The starting design was a 64-residue minibinder with a proline-rich tail and two helices joined by a loop, set against a DUF861 domain-containing protein from a Methylococcales bacterium. Everything here is in silico: structures and binding outcomes alike were predicted, not measured.

Target sequence: MSKITIEHNPSEERLNELGVSSWEIWEKEISKFPIDFDETECAYVLDGEILVTPKGEEPVRIVAGDLVSFHAGLDSQWEVVKPLRKHYSYAFPNGI

Starting binder: PPPPPPPLPERIRELRRRLRRREAYRERRRARAEAEGIDPDAYSQGEREYLMLKRELERLLALA

Structure prediction before any mutation:
Amino acid sequence: MSKITIEHNPSEERLNELGVSSWEIWEKEISKFPIDFDETECAYVLDGEILVTPKGEEPVRIVAGDLVSFHAGLDSQWEVVKPLRKHYSYAFPNGI
Amino acid sequence: PPPPPPPLPERIRELRRRLRRREAYRERRRARAEAEGIDPDAYSQGEREYLMLKRELERLLALA
């Protein structure tokens, strides 16, 4: 029951079509915390590395260049292993 | 080309729906953080998104 979808290194054209450059930016230092998602979040990682472990599942590694959907219903433990900078948007309720 | 934006009343209704969902999530998130002894602001982007949606709704209401 994975609730994480990853597209590795999408093209510039695809990022432009999605409007990623206009999405908000969030930064987070090295840390660990739980987070559940009530709404689907789409994110594009600009820099850093995280490990996201859905409850009862294996960790998923996410790095710079990944376009990710954290689908609604995901309950997870996050570990920011390298300082994170990412775009994010809640405008895609079914993911990308 | 992308479709034109929806009429103003529809945009306002959609923003109100999103804000209600965000408000409920914020309350549940705070309750979880208190119950588990964790930092409620660890994933701070959700609060930023909420504030942005509130500002946009206020902007659209000023146009109506």

The first helix faced an acidic stretch of the target. Its Arg21, Arg22, Arg28 and Arg32 formed salt bridges among target Asp36, Asp38, Glu39 and Asp75, while its Tyr25 and Arg29 hydrogen-bonded to the target backbone. Loop residue Ile38 rested on target Pro34. The second helix lay across the target's strands, where binder Tyr43 and Gln45 reached aromatic residues such as Trp26 and hydrogen-bonded to Glu41 and Lys86.

Each variant below was compared with its parent, the best design up to that point.

## Variant 1: Gly46Ala

With Gly46Ala engineered into the binder, the target was predicted to find it a tighter partner. Gly46, in the second helix, had only grazed target Tyr90, and alanine made no lasting contact. Alanine favors a helix more than glycine does, so it may have steadied this segment.

The charge pairs also rearranged. Binder Arg18 gained a salt bridge to target Glu39, and binder Arg22 left target Tyr90 and paired with Asp38. Binder Arg28 and Arg32 lost their bridges to target Asp38 and Asp36, respectively, and binder Asp39 came near the like-charged target Glu29. This variant became the parent.

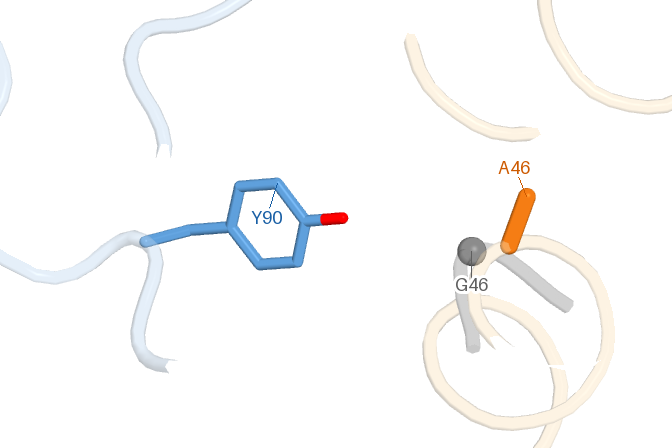
Gly46Ala near target Tyr90, with the old side chain in gray, the new one in orange and target residues in blue. Dashes in these pictures mark polar contacts in a single prediction; only those that persist from model to model count as bonds in the text.

## Variant 2: Glu36Gln

Glu36Gln, placed in the parent, shifted predicted binding sharply for the worse. Glu36, at the end of the first helix, had just brushed target Pro34, and the variant could not be placed reliably on the target. So slight a contact did not explain the loss, though removing the charge may have disturbed the arginine-rich helix itself. The parent was kept.

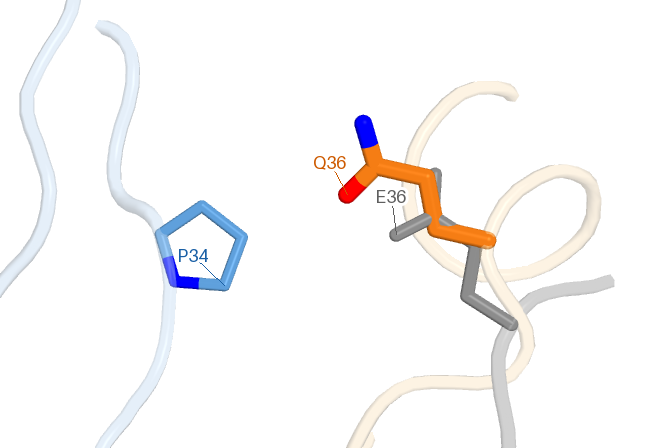
Glu36Gln beside target Pro34.

## Variant 3: Arg28Phe

In the presence of Arg28Phe, modelled binding appeared greatly diminished. Arg28, in the first helix, had formed a salt bridge with target Asp36, and no dependable binding mode emerged without it. A phenyl ring offers a carboxylate neither positive charge nor a conventional hydrogen bond, which probably made it a poor fit here. The mutation was dropped.

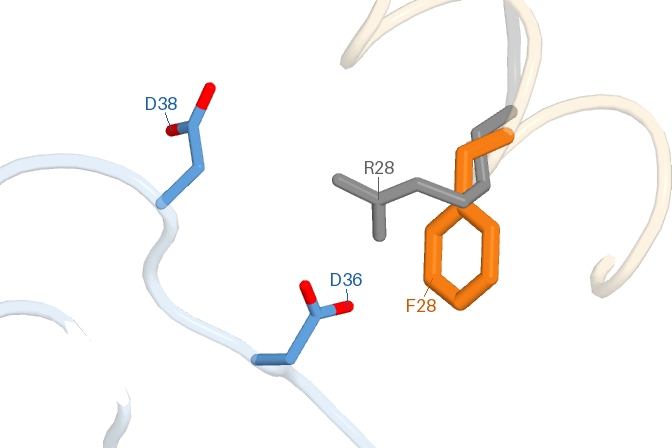
Arg28Phe laid onto the earlier design's pose, with target Asp36 and Asp38.

## Variant 4: Arg21Trp and Arg22Gln

In the Arg21Trp and Arg22Gln variant, the computed bond with the target was far weaker than in the parent. These first-helix arginines had paired with target Glu39 and Asp38, respectively, and the variant's placement was uncertain. Stripping positive charge from opposite an acidic loop was a likely cause, although neither mutation was tested alone. Both arginines stayed.

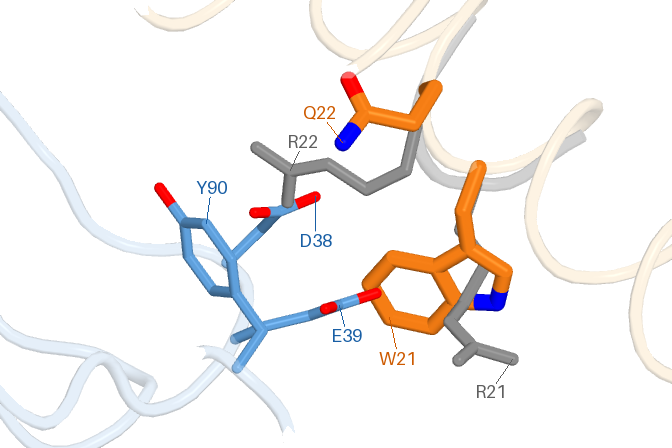
Arg21Trp and Arg22Gln laid onto the earlier design's pose, with target Asp38, Glu39 and Tyr90.

## Variant 5: Glu49His and Met52Ala

For Glu49His with Met52Ala, both in the second helix, the prediction was improved binding relative to the parent. Glu49 had leaned against target Tyr90, and histidine kept that contact while adding a hydrogen bond to target Glu39. Met52 had touched target Glu24, whereas alanine had no stable partner. Elsewhere, binder Arg22 settled against target Asp38, and binder Arg21 lost its bridge to target Glu39.

Replacing an acid near target Glu39 with a hydrogen-bond donor made chemical sense, but the gain could not be assigned to either mutation alone. Both were carried forward.

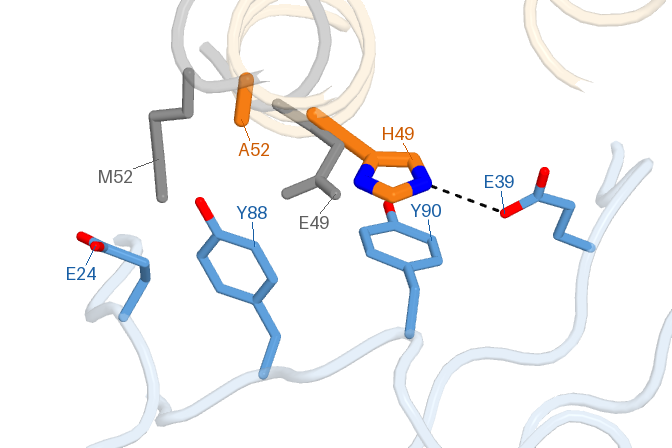
Glu49His and Met52Ala with target Glu24, Glu39, Tyr88 and Tyr90.

## Variant 6: Tyr43Glu

Once Tyr43Glu was built into the binder, the target was expected to find it a much looser partner. In this parent, Tyr43 of the second helix lay against target Ile35 and hydrogen-bonded to the backbone of target Pro34. With glutamate, the complex had no trustworthy arrangement. A carboxylate cannot donate that hydrogen bond and would presumably sit poorly against isoleucine. Tyrosine was retained.

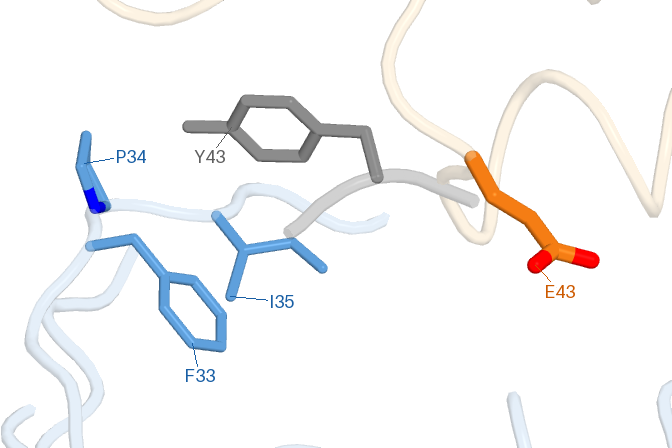
Tyr43Glu laid onto the earlier design's pose, with target Phe33, Pro34 and Ile35.

## Variant 7: Pro6Leu

Pro6Leu, introduced into the parent, left predicted binding about where it was. Neither residue made a persistent target contact from this spot in the tail, which fit the neutral result. The parent was unchanged.

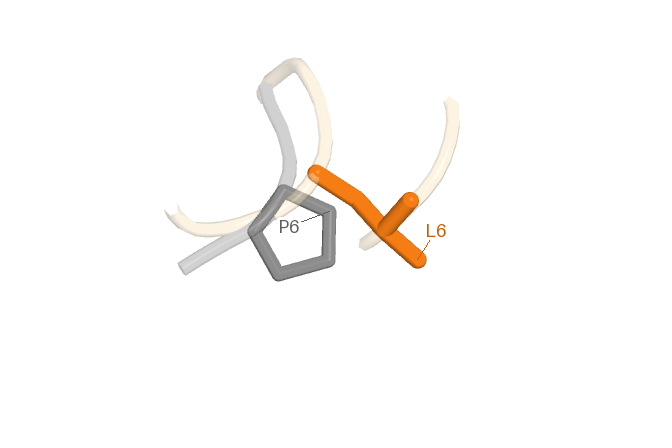
Pro6Leu, with no target residue close enough to be drawn.

## Variant 8: Tyr43Trp and Arg48Val

With Tyr43Trp and Arg48Val present, computed binding appeared diminished. Tryptophan kept neither the tyrosine's hydrogen bond to target Pro34 nor its contact with Ile35. Further along the second helix, Arg48 had hydrogen-bonded to the backbone of target Ile25, while the short, nonpolar valine only skimmed target Tyr88. Either loss could have accounted for the decline, and neither mutation was kept.

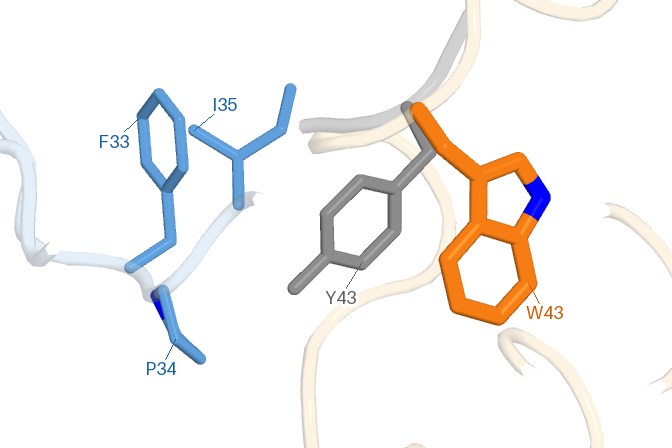
Tyr43Trp with target Phe33, Pro34 and Ile35.

## Variant 9: Asp39Glu and Ala42Gly

The Asp39Glu and Ala42Gly variant had a much weaker predicted bond with the target than the parent did. Binder Asp39, in the loop, had sat near target Glu29, and binder Ala42 had nestled against target Phe33. The variant gave no convincing complex. Glutamate preserved the like charge, while glycine removed a methyl group and may have loosened the start of the second helix, but their effects could not be separated. Both were discarded.

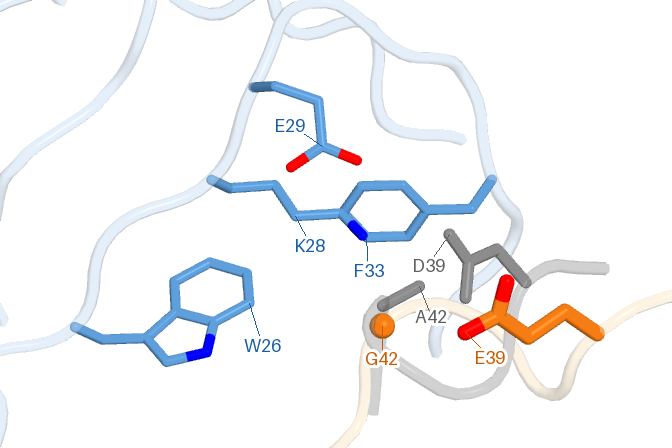
Asp39Glu and Ala42Gly with target Trp26, Lys28, Glu29 and Phe33.

## Variant 10: Tyr43Val

For Tyr43Val, the modelled verdict was greatly weakened binding relative to the parent. The tyrosine's contacts with target Pro34 and Ile35 gave way to an ill-defined pose. Valine is hydrophobic, but short and without a side-chain donor. Together with the glutamate and tryptophan results, this suggested that the site favored tyrosine's particular combination of ring shape and hydroxyl. The parent stood.

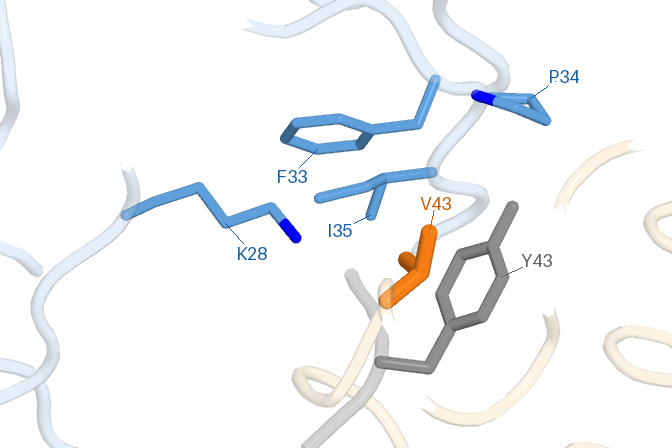
Tyr43Val with target Lys28, Phe33, Pro34 and Ile35.

## Variant 11: Arg29Lys and Ile38Asp

With Arg29Lys and Ile38Asp engineered in, the binder was predicted to be a far looser partner for the target. Arg29, in the first helix, had formed a salt bridge with target Asp36, and loop residue Ile38 had covered target Pro34. The variant could not be docked with confidence. Lysine kept the charge, whereas aspartate put an acid at a nonpolar contact, making it the likelier culprit, though this was not isolated. Neither went forward.

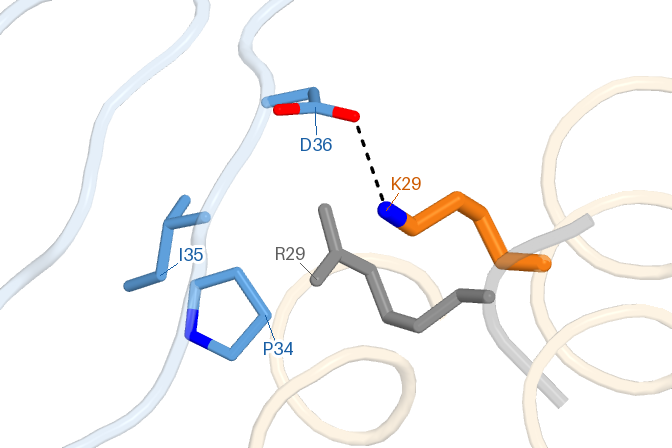
Arg29Lys with target Pro34, Ile35 and Asp36.

## Variant 12: Arg18Lys

Placing Arg18Lys in the parent left computed binding essentially as it was. Lysine preserved this first-helix salt bridge to target Glu39 and also lay against that residue. Either positive side chain apparently served. With no clear gain, arginine stayed.

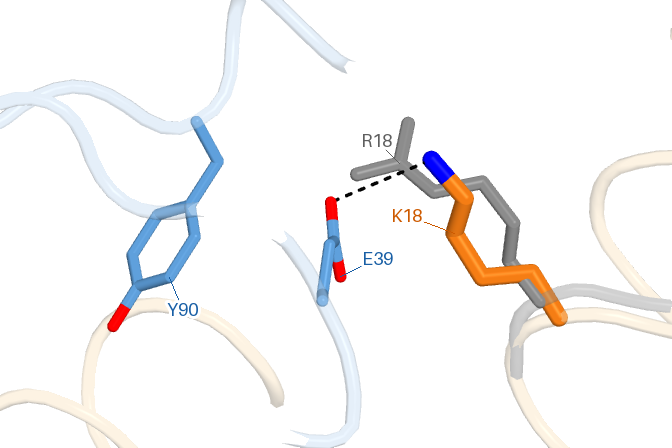
Arg18Lys with target Glu39 and Tyr90.

## Variant 13: Gln45Leu

In the presence of Gln45Leu, predicted binding fell steeply. Gln45, in the second helix, had fitted against target Trp26 and Tyr88 while hydrogen-bonding to target Glu41, Lys86 and Tyr90. The leucine variant found no reliable pose. Leucine is similar in size but lacks an amide that can both donate and accept, so it probably left those polar groups unsatisfied. Glutamine was kept.

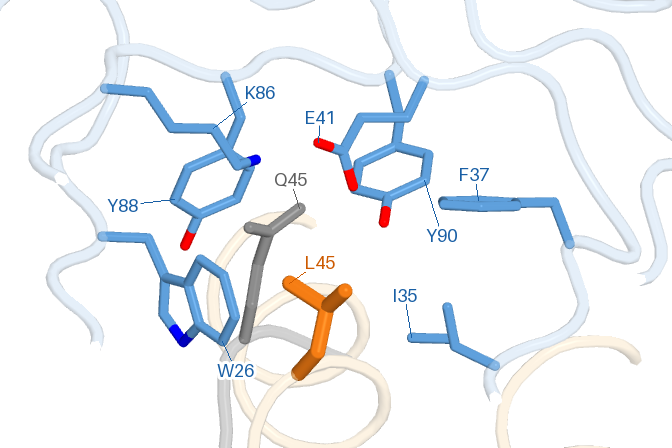
Gln45Leu among target Trp26, Glu41, Lys86, Tyr88 and Tyr90.

## Variant 14: Ile38Val

In the Ile38Val variant, the modelled bond with the target was far weaker than in the parent. Isoleucine had rested on target Pro34, and with valine the binding mode became uncertain. That was a large effect for one carbon atom, suggesting that this contact, or the loop's own shape, depended on a close fit. It also reinforced the suspicion about aspartate at this position. Isoleucine remained.

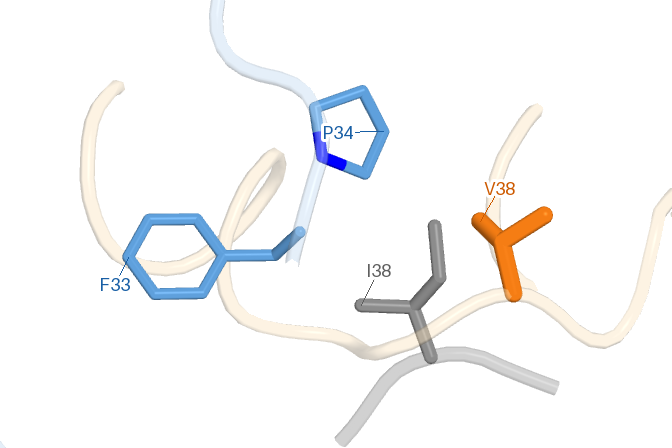
Ile38Val with target Phe33 and Pro34.

## Variant 15: Glu36Thr

For Glu36Thr, the prediction was severely weakened binding relative to the parent. Threonine gave up the glutamate's faint touch on target Pro34. Binder Arg18 gained a hydrogen bond to the backbone of target Tyr90, but binder Arg22 lost its close packing with target Asp38, and binder Arg48 its hydrogen bond to target Ile25.

Both neutral replacements for Glu36 had thus fared badly, hinting at an indirect role for its charge that the target contacts did not reveal. The mutation was rejected.

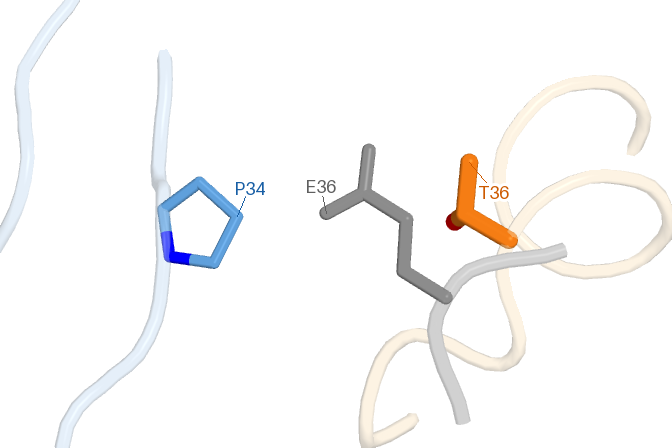
Glu36Thr beside target Pro34.

## Variant 16: Arg29Gln

With Arg29Gln built into the binder, the target was expected to find it a tighter partner. The arginine's salt bridge to target Asp36 became a glutamine hydrogen bond, and binder Arg32 regained its own bridge to that aspartate. Binder Arg22 lost its close packing with target Asp38. With binder Arg28 also nearby, a neutral donor may have eased the crowding of positive charge around target Asp36. This variant became the parent.

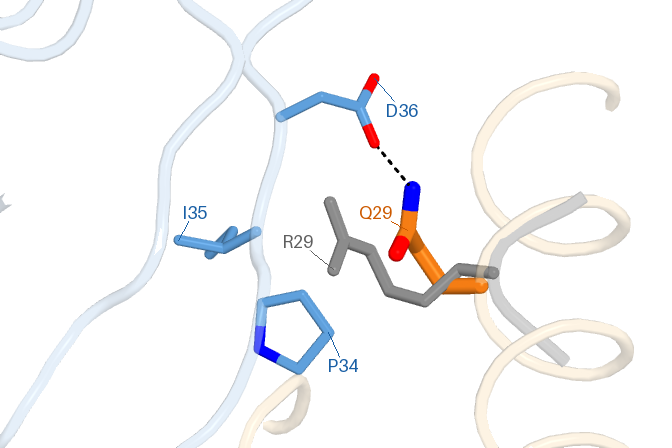
Arg29Gln with target Pro34, Ile35 and Asp36.

## Variant 17: Ala42Met and His49Gln

Ala42Met and His49Gln, placed together in the parent, shifted predicted binding strongly for the worse. Ala42 had sat against target Phe33, while His49 had contacted target Tyr90 and hydrogen-bonded to target Glu39. No credible pose resulted. Methionine may have been too bulky, or glutamine may have lacked a useful ring, and the pair could not distinguish these possibilities. Both were dropped.

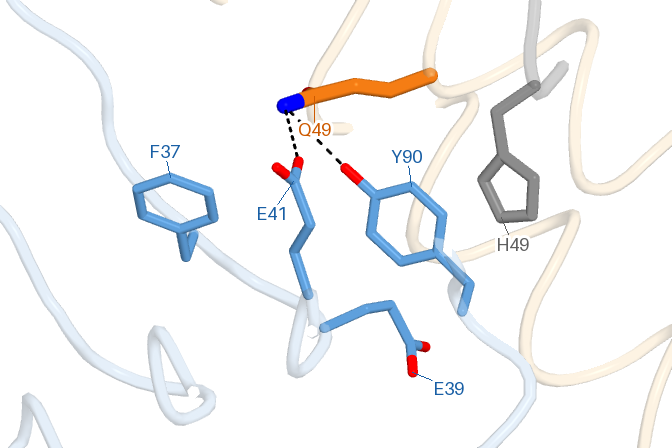
His49Gln with target Phe37, Glu39, Glu41 and Tyr90.

## Variant 18: Glu14Leu

In the presence of Glu14Leu, computed binding appeared enhanced. Neither residue held a target contact from this position early in the first helix. Binder Arg18 gained a hydrogen bond to the backbone of target Tyr90, and binder His49 lost its bond to target Glu39. Removing an acid one turn from Arg18 may have freed that arginine, or simply suited an acidic target, but the contacts did not settle it. The mutation was kept.

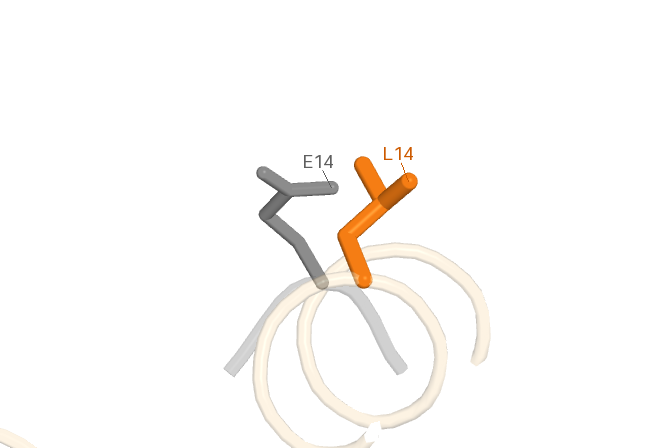
Glu14Leu, with no target residue near enough to be drawn.

## What the target favored

The best design carried Glu14Leu, Arg29Gln, Gly46Ala, Glu49His and Met52Ala. It had a confidently modelled interface and was predicted to bind far better than the starting design.

Final binder: PPPPPPPLPERIRLLRRRLRRREAYRERQRARAEAEGIDPDAYSQAERHYLALKRELERLLALA

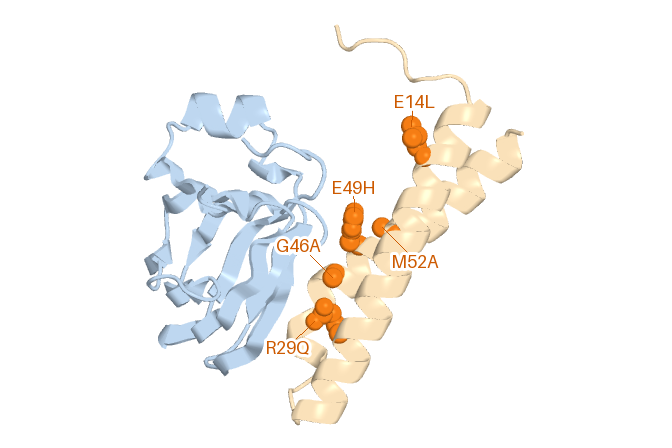
The final complex, with the target in pale blue, the binder in pale orange and side chains that differ from the start as orange spheres.

Along the first helix, the predictions favored positive side chains facing the target's acids: binder Arg18 and Arg21 at Glu39, Arg22 at Asp38, and Arg28 and Arg32 at Asp36. Lysine also served at binder position 18, while position 29 did better with a neutral amide. Binder Tyr25 lay along the same stretch in the final design, but was never varied.

In the loop and second helix, they favored a close fit: binder Ile38 on target Pro34, Ala42 on Phe33, Tyr43 against Ile35 and the Pro34 backbone, and Gln45 in the mixed aromatic and polar site around Trp26, Glu41 and Lys86. Binder Arg48 at the target's Ile25 backbone and His49 at Tyr90 extended the interface, although positions 42, 48 and 49 were only changed in pairs. Away from direct contact, leucine at binder position 14 and alanine at 46 were preferred.

The changes to avoid, by these predictions, were removing the binder's charge at position 28 or at 21 and 22 together, neutralizing Glu36, shortening Ile38, replacing Tyr43 and making position 45 nonpolar.